Design review of an antibody Fv against an HMA domain-containing protein

The surface covered by this binder consisted mainly of two helices and the loops beside them, on an HMA domain-containing protein from unclassified Actinomycetes. It mixed small residues such as alanine and glycine with serine, threonine, asparagine, cysteine and histidine. Every structure and binding outcome described here was predicted by computer, and none was measured.

Target sequence: MSNTQSLLVEGMTCSHCVNSVTTAVSAVPGVESVEIDLVPDGRSTLTVIGDDALSDETLANAVVGAGYTPVSE

Starting antibody Fv: VH: QVQLQQSGAELVRPGTSVKVSCKASGYKSGNFSVEWIKQRPGQGLEWIGVIYAANGKANYNEKFRVKATLTADKSSSTAYMQLSSLTSDDSAVYFCARKGFRYWGQGTLVTVSA VL: DIVMTQAAPSVPVTPGESVSISCRSSKSVVQSNGNIDLFWFLQRPGQSPQVLIYRVSNRYSGVPDRFSGSGSGTAFTLRISRVEAEDVGVYYCMQMNDDSGTFGSGTRLEIK

Here is the predicted structure of the unmutated complex.
Amino acid sequence: MSNTQSLLVEGMTCSHCVNSVTTAVSAVPGVESVEIDLVPDGRSTLTVIGDDALSDETLANAVVGAGYTPVSE
Amino acid sequence: QVQLQQSGAELVRPGTSVKVSCKASGYKSGNFSVEWIKQRPGQGLEWIGVIYAANGKANYNEKFRVKATLTADKSSSTAYMQLSSLTSDDSAVYFCARKGFRYWGQGTLVTVSA
Amino acid sequence: DIVMTQAAPSVPVTPGESVSISCRSSKSVVQSNGNIDLFWFLQRPGQSPQVLIYRVSNRYSGVPDRFSGSGSGTAFTLRISRVEAEDVGVYYCMQMNDDSGTFGSGTRLEIK
């Protein structure tokens, strides 16, 4: 069963930053697709479609592994 | 704070190869991306390419597609650039950079001398 | 291929005054998604480059607000207000996409 999750991410400034996060998150087992709405000077939205067993923590850890900061409201 | 340490200066002969490393310290990251930049003495900057450690793919400036090979080792947070078939035109300082060019290595001088 | 030109190889400035550095691309650098990955860098003598501006007009954290970027399409400007002695060095613009990155020719900022 597929589920849609969103996380906010700080520190992405360009297409290579976006590609770095996208490749890291796409490598997480159970991820089907990844989209990023890049917001300069702000918190960009990472949208993930994948298994309903995927946790926000697993996705946040992948973002940290790429060198960027997941943020909470 | 992330610091990028590049390997030491290289003095090499034409026609050989050299491999430059760029290691992040003070930070645990296996899915990084690294940009590589060339600067000949007294000249400007040239972008070589980018390596994405998460999937092992590299994108290259067409000028460097044959000259350079970019790789990464996720477990050691180290990126590598190999330069092949060296000529005097390859004599330069080579920089690595991460996180949208926010962090830079100190540069590696490569000197190609007969 | 895209060529980035900085028409002025050097610009003299009196401390405290403002200066603008121009950068022009040979083609539009607008990506298919409408984004422009246009950077400005400073390289001080004997140092690695440091990034100042991303995506035309956005300052990286820690960059003084006297640095500002503007432009669109093929023409871009870095403005430095209230120039200080520490601002001397070579300024480069750069455009980037997935398989292309092109630095401008560089503009040396010199104190009179």
């Amino acid at each position: 069963m597929s589920n849609t999750q969103s996380l906010l991410v700080e520190g992405m400034t360009c297409s290579h930053c976006v590609n770095s996060v996208t490749t890291a998150v796409s490598a997480v087992p159970g991820v089907e697709s990844v989209e990023i709405d890049l917001v300069p000077d702000g918190r960009s939205t990472l949208t993930v479609i994948g298994d309903d067993a995927l946790s926000d923590e697993t996705l946040a850890n992948a973002v940290v592994g790429a060198g960027y900061t997941p943020v909470s409201e | 704070q992330v610091q990028l340490q590049q390997s030491g200066a290289e003095l090499v002969r034409p026609g050989t190869s050299v491999k430059v490393s760029c290691k992040a310290s003070g930070y645990k990251s296996g899915n990084f991306s690294v940009e590589w930049i060339k600067q000949r003495p007294g000249q400007g900057l040239e972008w070589i390419g980018v390596i994405y450690a998460a999937n092992g793919k590299a994108n290259y400036n067409e000028k460097f597609r044959v000259k350079a090979t970019l790789t990464a080792d996720k477990s050691s947070s180290t990126a590598y650039m190999q330069l092949s078939s060296l000529t005097s035109d390859d004599s330069a300082v080579y920089f690595c950079a991460r996180k949208g060019f926010r962090y830079w290595g100190q540069g590696t001088l490569v000197t190609v001398s007969a | 291929d895209i060529v980035m030109t900085q028409a002025a190889p050097s610009v003299p400035v009196t401390p405290g005054e403002s200066v603008s550095i121009s950068c022009r691309s040979s083609k539009s650098v607008v990506q298919s998604n409408g984004n422009i990955d246009l950077f400005w860098f400073l390289q001080r003598p004997g140092q690695s480059p440091q990034v100042l501006i991303y995506r035309v007009s956005n300052r990286y954290s820690g960059v003084p607000d006297r640095f500002s970027g503007s432009g669109s399409g093929t023409a871009f400007t870095l403005r430095i207000s209230r120039v200080e002695a520490e601002d001397v060095g070579v300024y480069y613009c750069m455009q980037m996409n997935d398989d292309s990155g092109t630095f401008g020719s560089g503009t040396r900022l010199e104190i009179k």

Residues are numbered sequentially along each chain, not by an antibody scheme. Each mutant was built from and compared with the incumbent, the best design up to that point.

Heavy-chain K99N, in CDR-H3, ranked far lower than the starting design. The lysine had rested against target Tyr68, and the mutant could not be placed reliably on the target. Asparagine lacks the long aliphatic stem that lysine can lay along an aromatic ring, which may account for the drop.

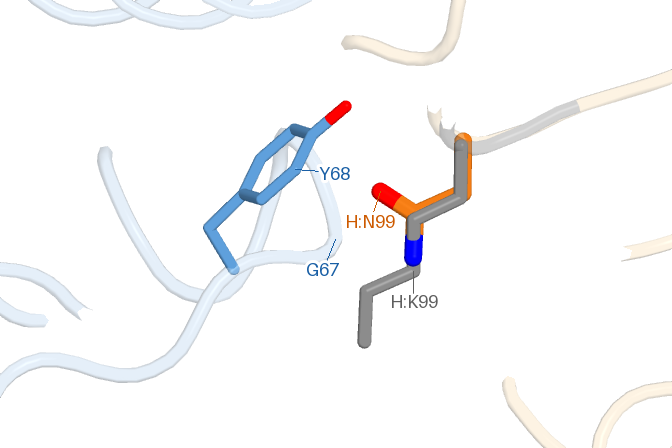
Heavy-chain K99N overlaid on the earlier pose near target Gly67 and Tyr68, with the old side chain gray, the new one orange and target residues blue. In every panel, a dashed line is a polar contact in that particular model; the discussion ignores those that don't recur across predictions.

Light-chain G101A, in CDR-L3, ranked higher and became the incumbent. Neither glycine nor alanine held a consistent contact with the target, but the backbones of nearby light-chain Asp98 and Ser100 gained hydrogen bonds to target Asn19 and His16, respectively. Meanwhile heavy-chain Trp47 and Val50 lost contact with target His16, as did light-chain Arg55 with target Thr13. Alanine allows fewer backbone conformations than glycine, so it may have settled the loop into a shape suited to hydrogen bonding.

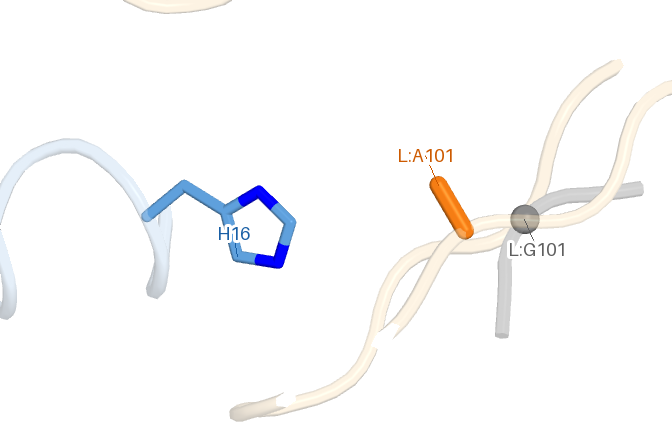
Light-chain G101A, shown with target His16.

Heavy-chain N31F + light-chain M96K gave a mutant that ranked far lower. Heavy-chain Asn31 had fitted against target Ala24, Gly65 and Ala66 and bonded to the backbone of Ala62 and Gly65, while light-chain Met96 had lain against target Cys14 and His16. No dependable pose emerged. Phenylalanine may have been too bulky, or the lysine's charge costly to bury, but the two effects could not be separated.

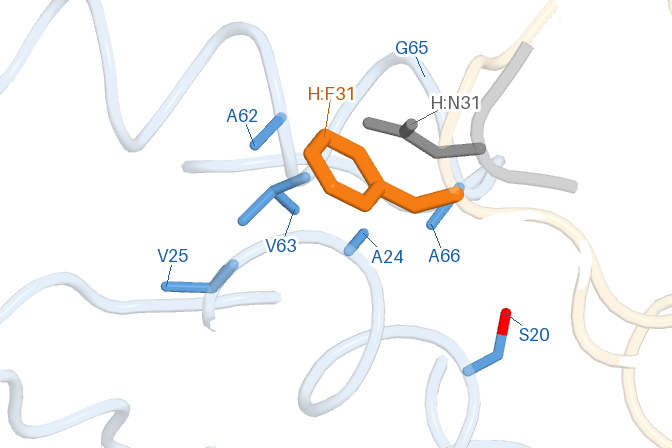
Heavy-chain N31F overlaid on the earlier pose, among target residues including Ala24, Ala62, Gly65 and Ala66.

With heavy-chain S33F + K99N, the design ranked far below the incumbent. Ser33 had hydrogen-bonded to target Ser20, and Lys99 had engaged target Tyr68 and the Gly67 backbone. The mutant was modelled in a different pose, with the phenylalanine against target Ser15 and Val18 and the asparagine only grazing Thr22, Ser26 and Glu32 through Val34 of the target. K99N had already been damaging alone, so the share due to S33F was unclear.

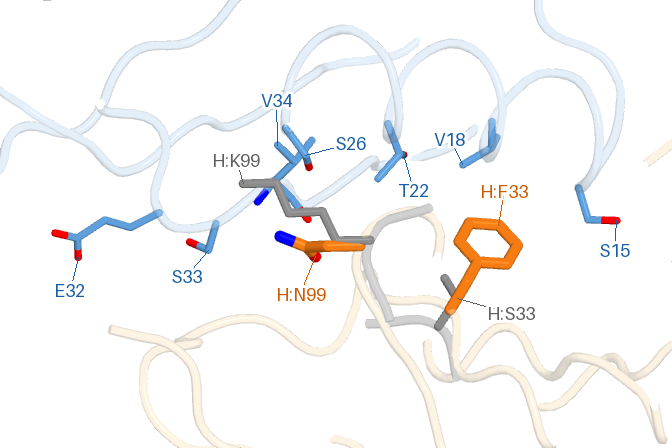
Heavy-chain S33F + K99N, with the old binder overlaid on the new pose near target Ser15, Val18, Thr22, Ser26 and Glu32 through Val34.

Light-chain N35Y, in CDR-L1, ranked higher and was carried forward with G101A. The asparagine had made no lasting contact, whereas the tyrosine reached target Pro40. Aromatic rings pair well with proline rings, and extending the interface onto this loop probably supplied the gain.

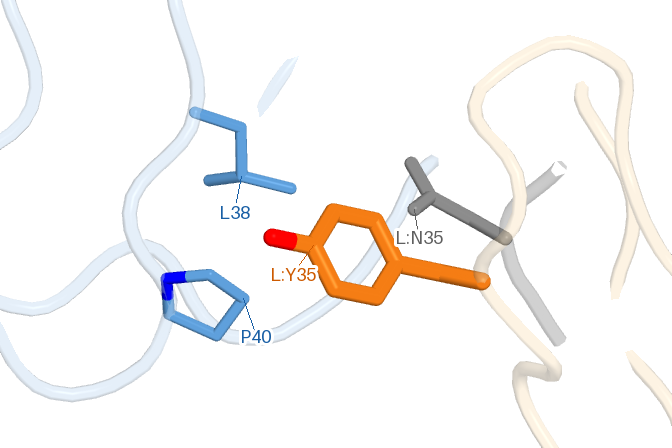
Light-chain N35Y beside target Leu38 and Pro40.

Heavy-chain S29R + light-chain Y60I ranked about level with the incumbent and was not kept. The serine's hydrogen bond to the target Gly65 backbone gave way to a glancing touch by arginine, and isoleucine lost the tyrosine's marginal contact with target Thr13. Heavy-chain Asn31 lost packing against target Gly65 and Ala66, as did heavy-chain Ala54 against Ala24. A new hydrogen bond from heavy-chain Arg102 to the target Gly11 backbone may have offset these losses.

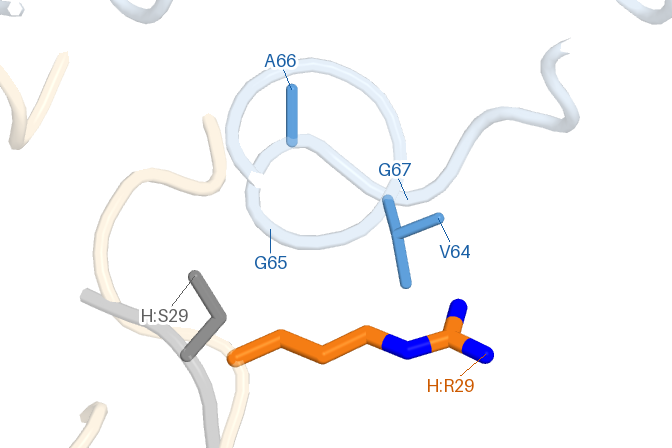
Heavy-chain S29R beside target Val64, Gly65, Ala66 and Gly67.

The mutant carrying heavy-chain N31Q + light-chain S100R ranked far lower. The longer glutamine retained contact with target Ala24 but gave up Ala62, Gly65 and Ala66. Arginine only brushed target His16, to which the serine's backbone had hydrogen-bonded, and heavy-chain Tyr52 lost contact with target Thr23. Both sites lost interactions, so either substitution could have contributed.

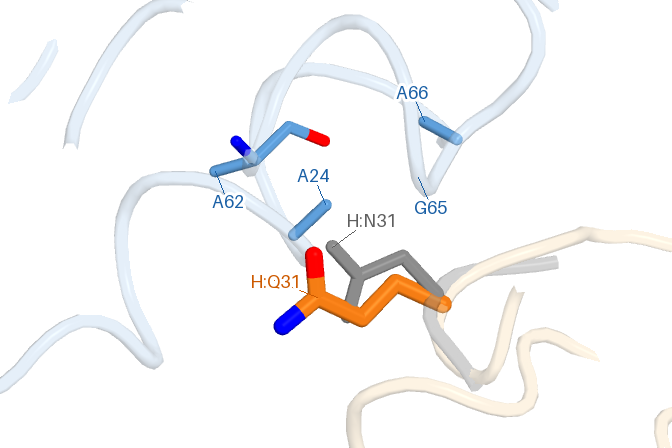
Heavy-chain N31Q with target Ala24, Ala62, Gly65 and Ala66.

Heavy-chain N31L + V34M, both in CDR-H1, ranked higher, and the pair joined the incumbent. Leucine gave up the asparagine's hydrogen bond and nestled against target Ala24, Ala62 and Gly65, a patch of small residues plausibly suited to an aliphatic side chain. Position 34 had no persistent target contact before or after. In CDR-H3, Arg98 and Arg102 gained hydrogen bonds to the backbone of target Ala66 and Gly11, respectively. The benefit could have come from the leucine, from methionine adjusting the antibody's internal packing, or from both.

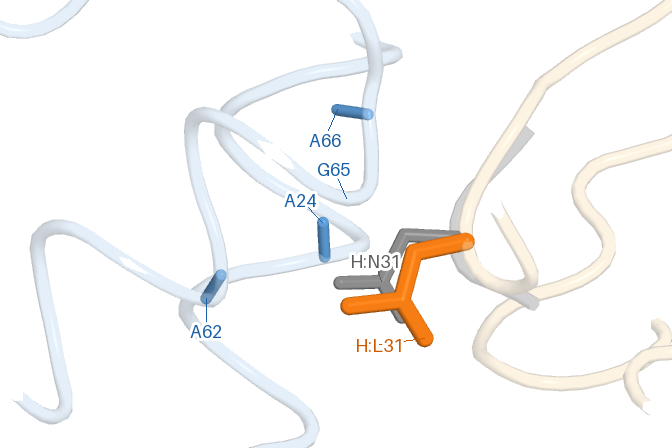
Heavy-chain N31L with target Ala24, Ala62, Gly65 and Ala66.

Heavy-chain G100D, in CDR-H3, ranked far lower. Glycine had only skimmed target Cys14, Cys17 and Tyr68. Aspartate hydrogen-bonded to target Thr13 and the backbone of Cys14, His16 and Cys17, and packing elsewhere around Cys14 and His16 increased. However, heavy-chain Arg102 lost its bond to target Gly11, and light-chain Tyr60 its bond to Thr13. Burying a carboxylate in so tight a space may have cost more than the new contacts returned.

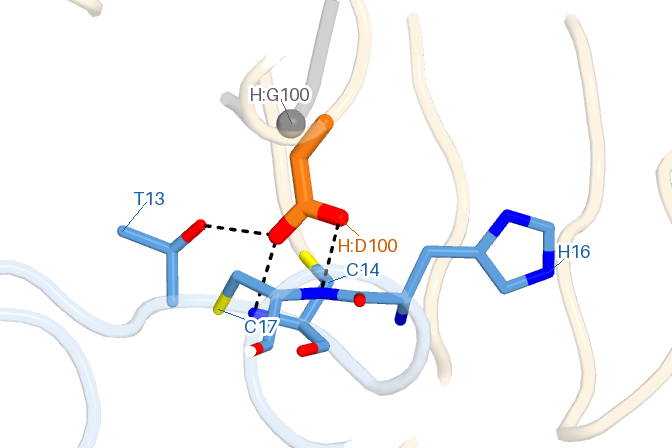
Heavy-chain G100D among target Thr13, Cys14, His16 and Cys17.

Combining heavy-chain R98E + light-chain D37N put the design far lower in rank. Glutamate, which cannot donate a hydrogen bond as arginine does, lost the link to the target Ala66 backbone. Asparagine stayed against target Cys14 but lost the aspartate's bonds to the side chain and backbone of Ser15. Either loss might explain the result.

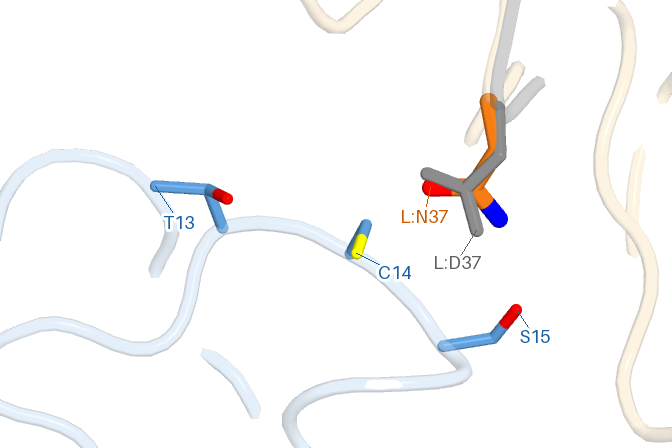
Light-chain D37N beside target Thr13, Cys14 and Ser15.

Heavy-chain Y52M, in CDR-H2, ranked far below the incumbent. Tyrosine had spanned target Asn19, Ser20 and Thr23, while methionine reached only Thr23. The bond from heavy-chain Arg102 to target Gly11 also disappeared. A broad, rigid ring apparently covered this helix face better than a slender, flexible chain.

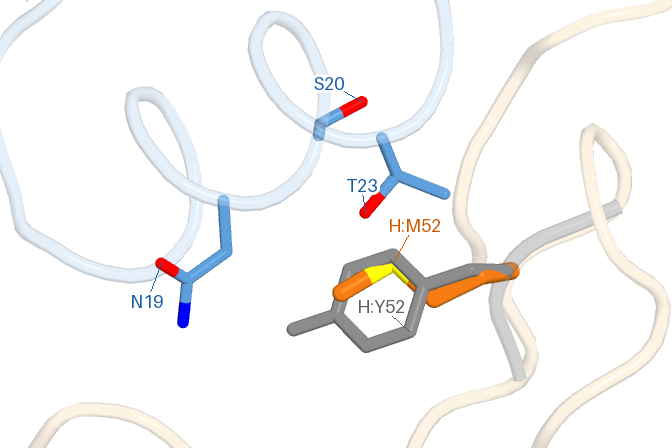
Heavy-chain Y52M with target Asn19, Ser20 and Thr23.

The heavy-chain pair L31F + E35F ranked far lower. Leucine had covered the patch around target Ala24, and glutamate had hydrogen-bonded to target His16. The mutant had no trustworthy pose. Crowding of the patch and removal of the histidine's polar partner were both plausible causes, and neither was tested alone.

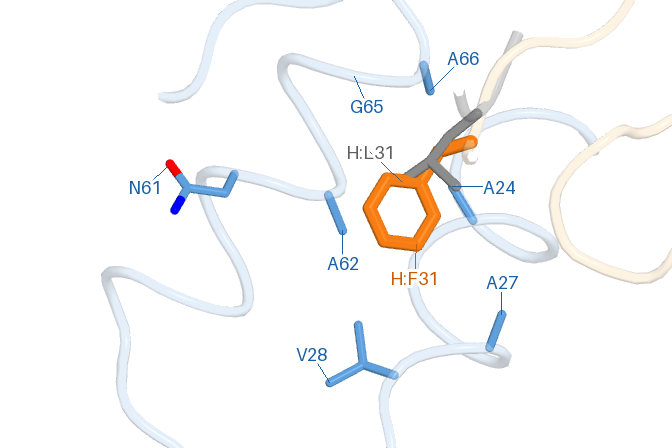
Heavy-chain L31F among target residues including Ala24, Ala27, Ala62 and Gly65.

Light-chain S100R, this time alone, ranked far lower. The backbone hydrogen bond to target His16 again dwindled to a faint touch. Light-chain Tyr54 also lost its packing against target Asp41, although heavy-chain Glu35 gained some against His16. The large cationic side chain probably disturbed the fit of CDR-L3, and it may have been enough to explain the earlier drop alongside heavy-chain N31Q.

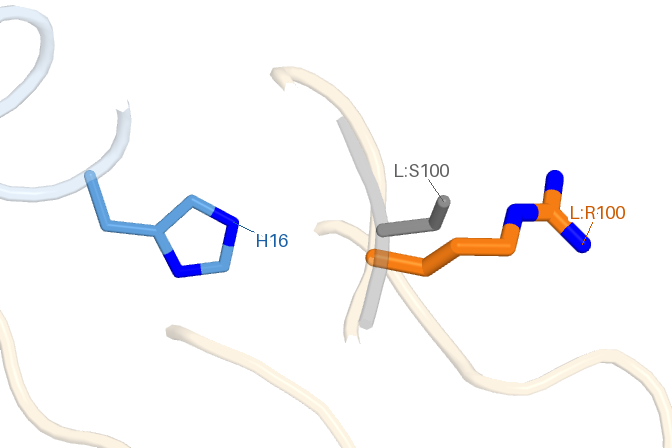
Light-chain S100R beside target His16.

For heavy-chain L31N + light-chain D37L, the rank was far lower. The restored asparagine bonded to the backbone of target Ala62 and Gly65, and heavy-chain Glu35 and Trp47 gained packing against target His16, but heavy-chain Arg98 lost its bond to Ala66. The new light-chain leucine touched target Cys14 and Ser15 without the aspartate's hydrogen bonds. Both replacements of light-chain Asp37 thus lost those bonds and fared badly, which suggested a need for the carboxylate, though each came with another substitution.

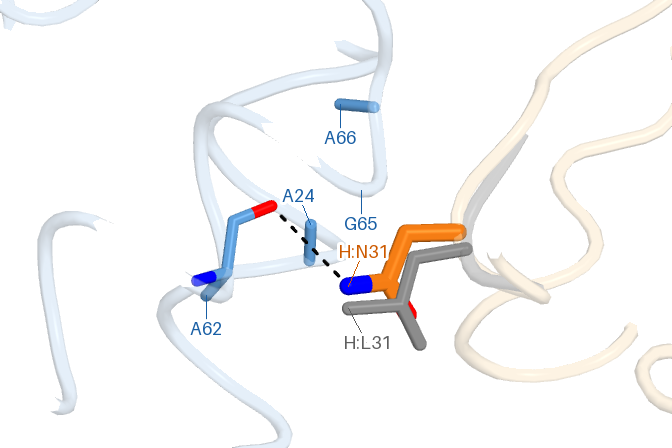
Heavy-chain L31N with target Ala24, Ala62, Gly65 and Ala66.

Light-chain Y35W + S100Q ranked lower. In the incumbent, the tyrosine lay against target Leu38 and Pro40 and hydrogen-bonded to the Leu38 backbone. Tryptophan contacted target Ser15, Val18 and Leu38, giving up both the proline and the bond. Glutamine preserved the serine's backbone bond to target His16, so the contacts pointed toward the tryptophan as the cause without establishing it.

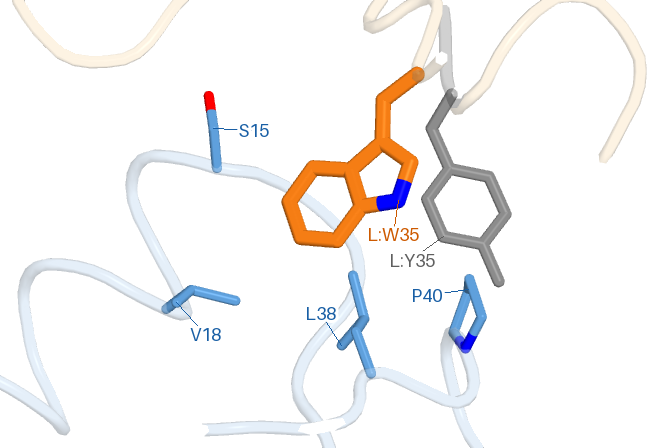
Light-chain Y35W with target Ser15, Val18, Leu38 and Pro40.

Light-chain D98L, in CDR-L3, ranked below the incumbent. The aspartate's backbone had hydrogen-bonded to target Asn19, whereas leucine simply leaned on Ser15 and Asn19. Nonpolar contact seemed a poor exchange for a hydrogen bond on this polar stretch of helix.

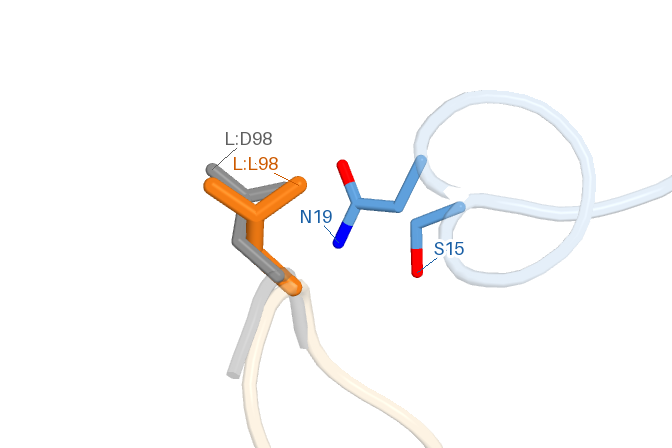
Light-chain D98L beside target Ser15 and Asn19.

The best design overall carried heavy-chain N31L + V34M and light-chain N35Y + G101A. It ranked far higher than the starting design, and its interface was predicted with confidence.

Final sequence: VH: QVQLQQSGAELVRPGTSVKVSCKASGYKSGLFSMEWIKQRPGQGLEWIGVIYAANGKANYNEKFRVKATLTADKSSSTAYMQLSSLTSDDSAVYFCARKGFRYWGQGTLVTVSA VL: DIVMTQAAPSVPVTPGESVSISCRSSKSVVQSNGYIDLFWFLQRPGQSPQVLIYRVSNRYSGVPDRFSGSGSGTAFTLRISRVEAEDVGVYYCMQMNDDSATFGSGTRLEIK

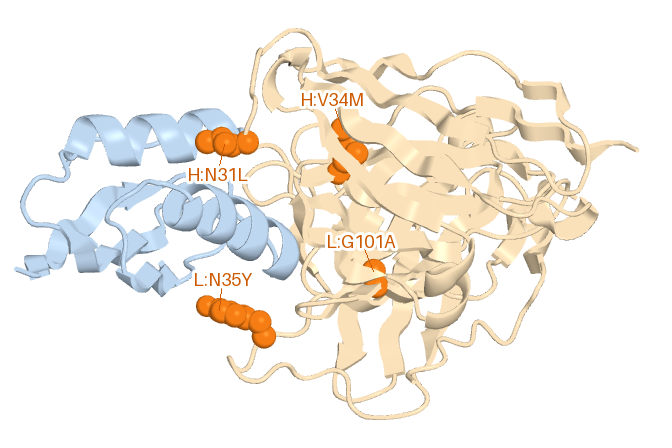
The whole final complex, with the target pale blue, the binder pale orange and the side chains that differ from the start as orange spheres.

Around target Cys14, Ser15, His16 and Asn19, the predictions favored a well-placed hydrogen-bond network. Light-chain Asp37 served Ser15, heavy-chain Glu35 served His16, and the backbone of light-chain Asn97, Asp98 and Ser100 bonded along the same stretch, with alanine preferred to glycine at light-chain 101. Light-chain Phe39 and Met96 provided nonpolar cover for Cys14. Farther out, the favored design placed tyrosine at light-chain 35 against target Leu38 and Pro40, and tyrosine at heavy-chain 52 across target Asn19, Ser20 and Thr23. Heavy-chain Leu31, accompanied by Met34, covered the alanine-rich patch, and the long basic side chains of heavy-chain Arg98, Lys99 and Arg102 reached target Ala66, Tyr68 and Gly11.

On the evidence of single substitutions, the predictions disfavored methionine at heavy-chain 52, asparagine at heavy-chain 99, aspartate in place of heavy-chain Gly100, leucine at light-chain 98 and arginine at light-chain 100. Paired substitutions gave less certain warnings against phenylalanine at heavy-chain 31, 33 or 35, glutamate at heavy-chain 98, tryptophan at light-chain 35, lysine at light-chain 96 and loss of light-chain Asp37. Overall, they favored keeping the polar center intact while refining the packing at its edges.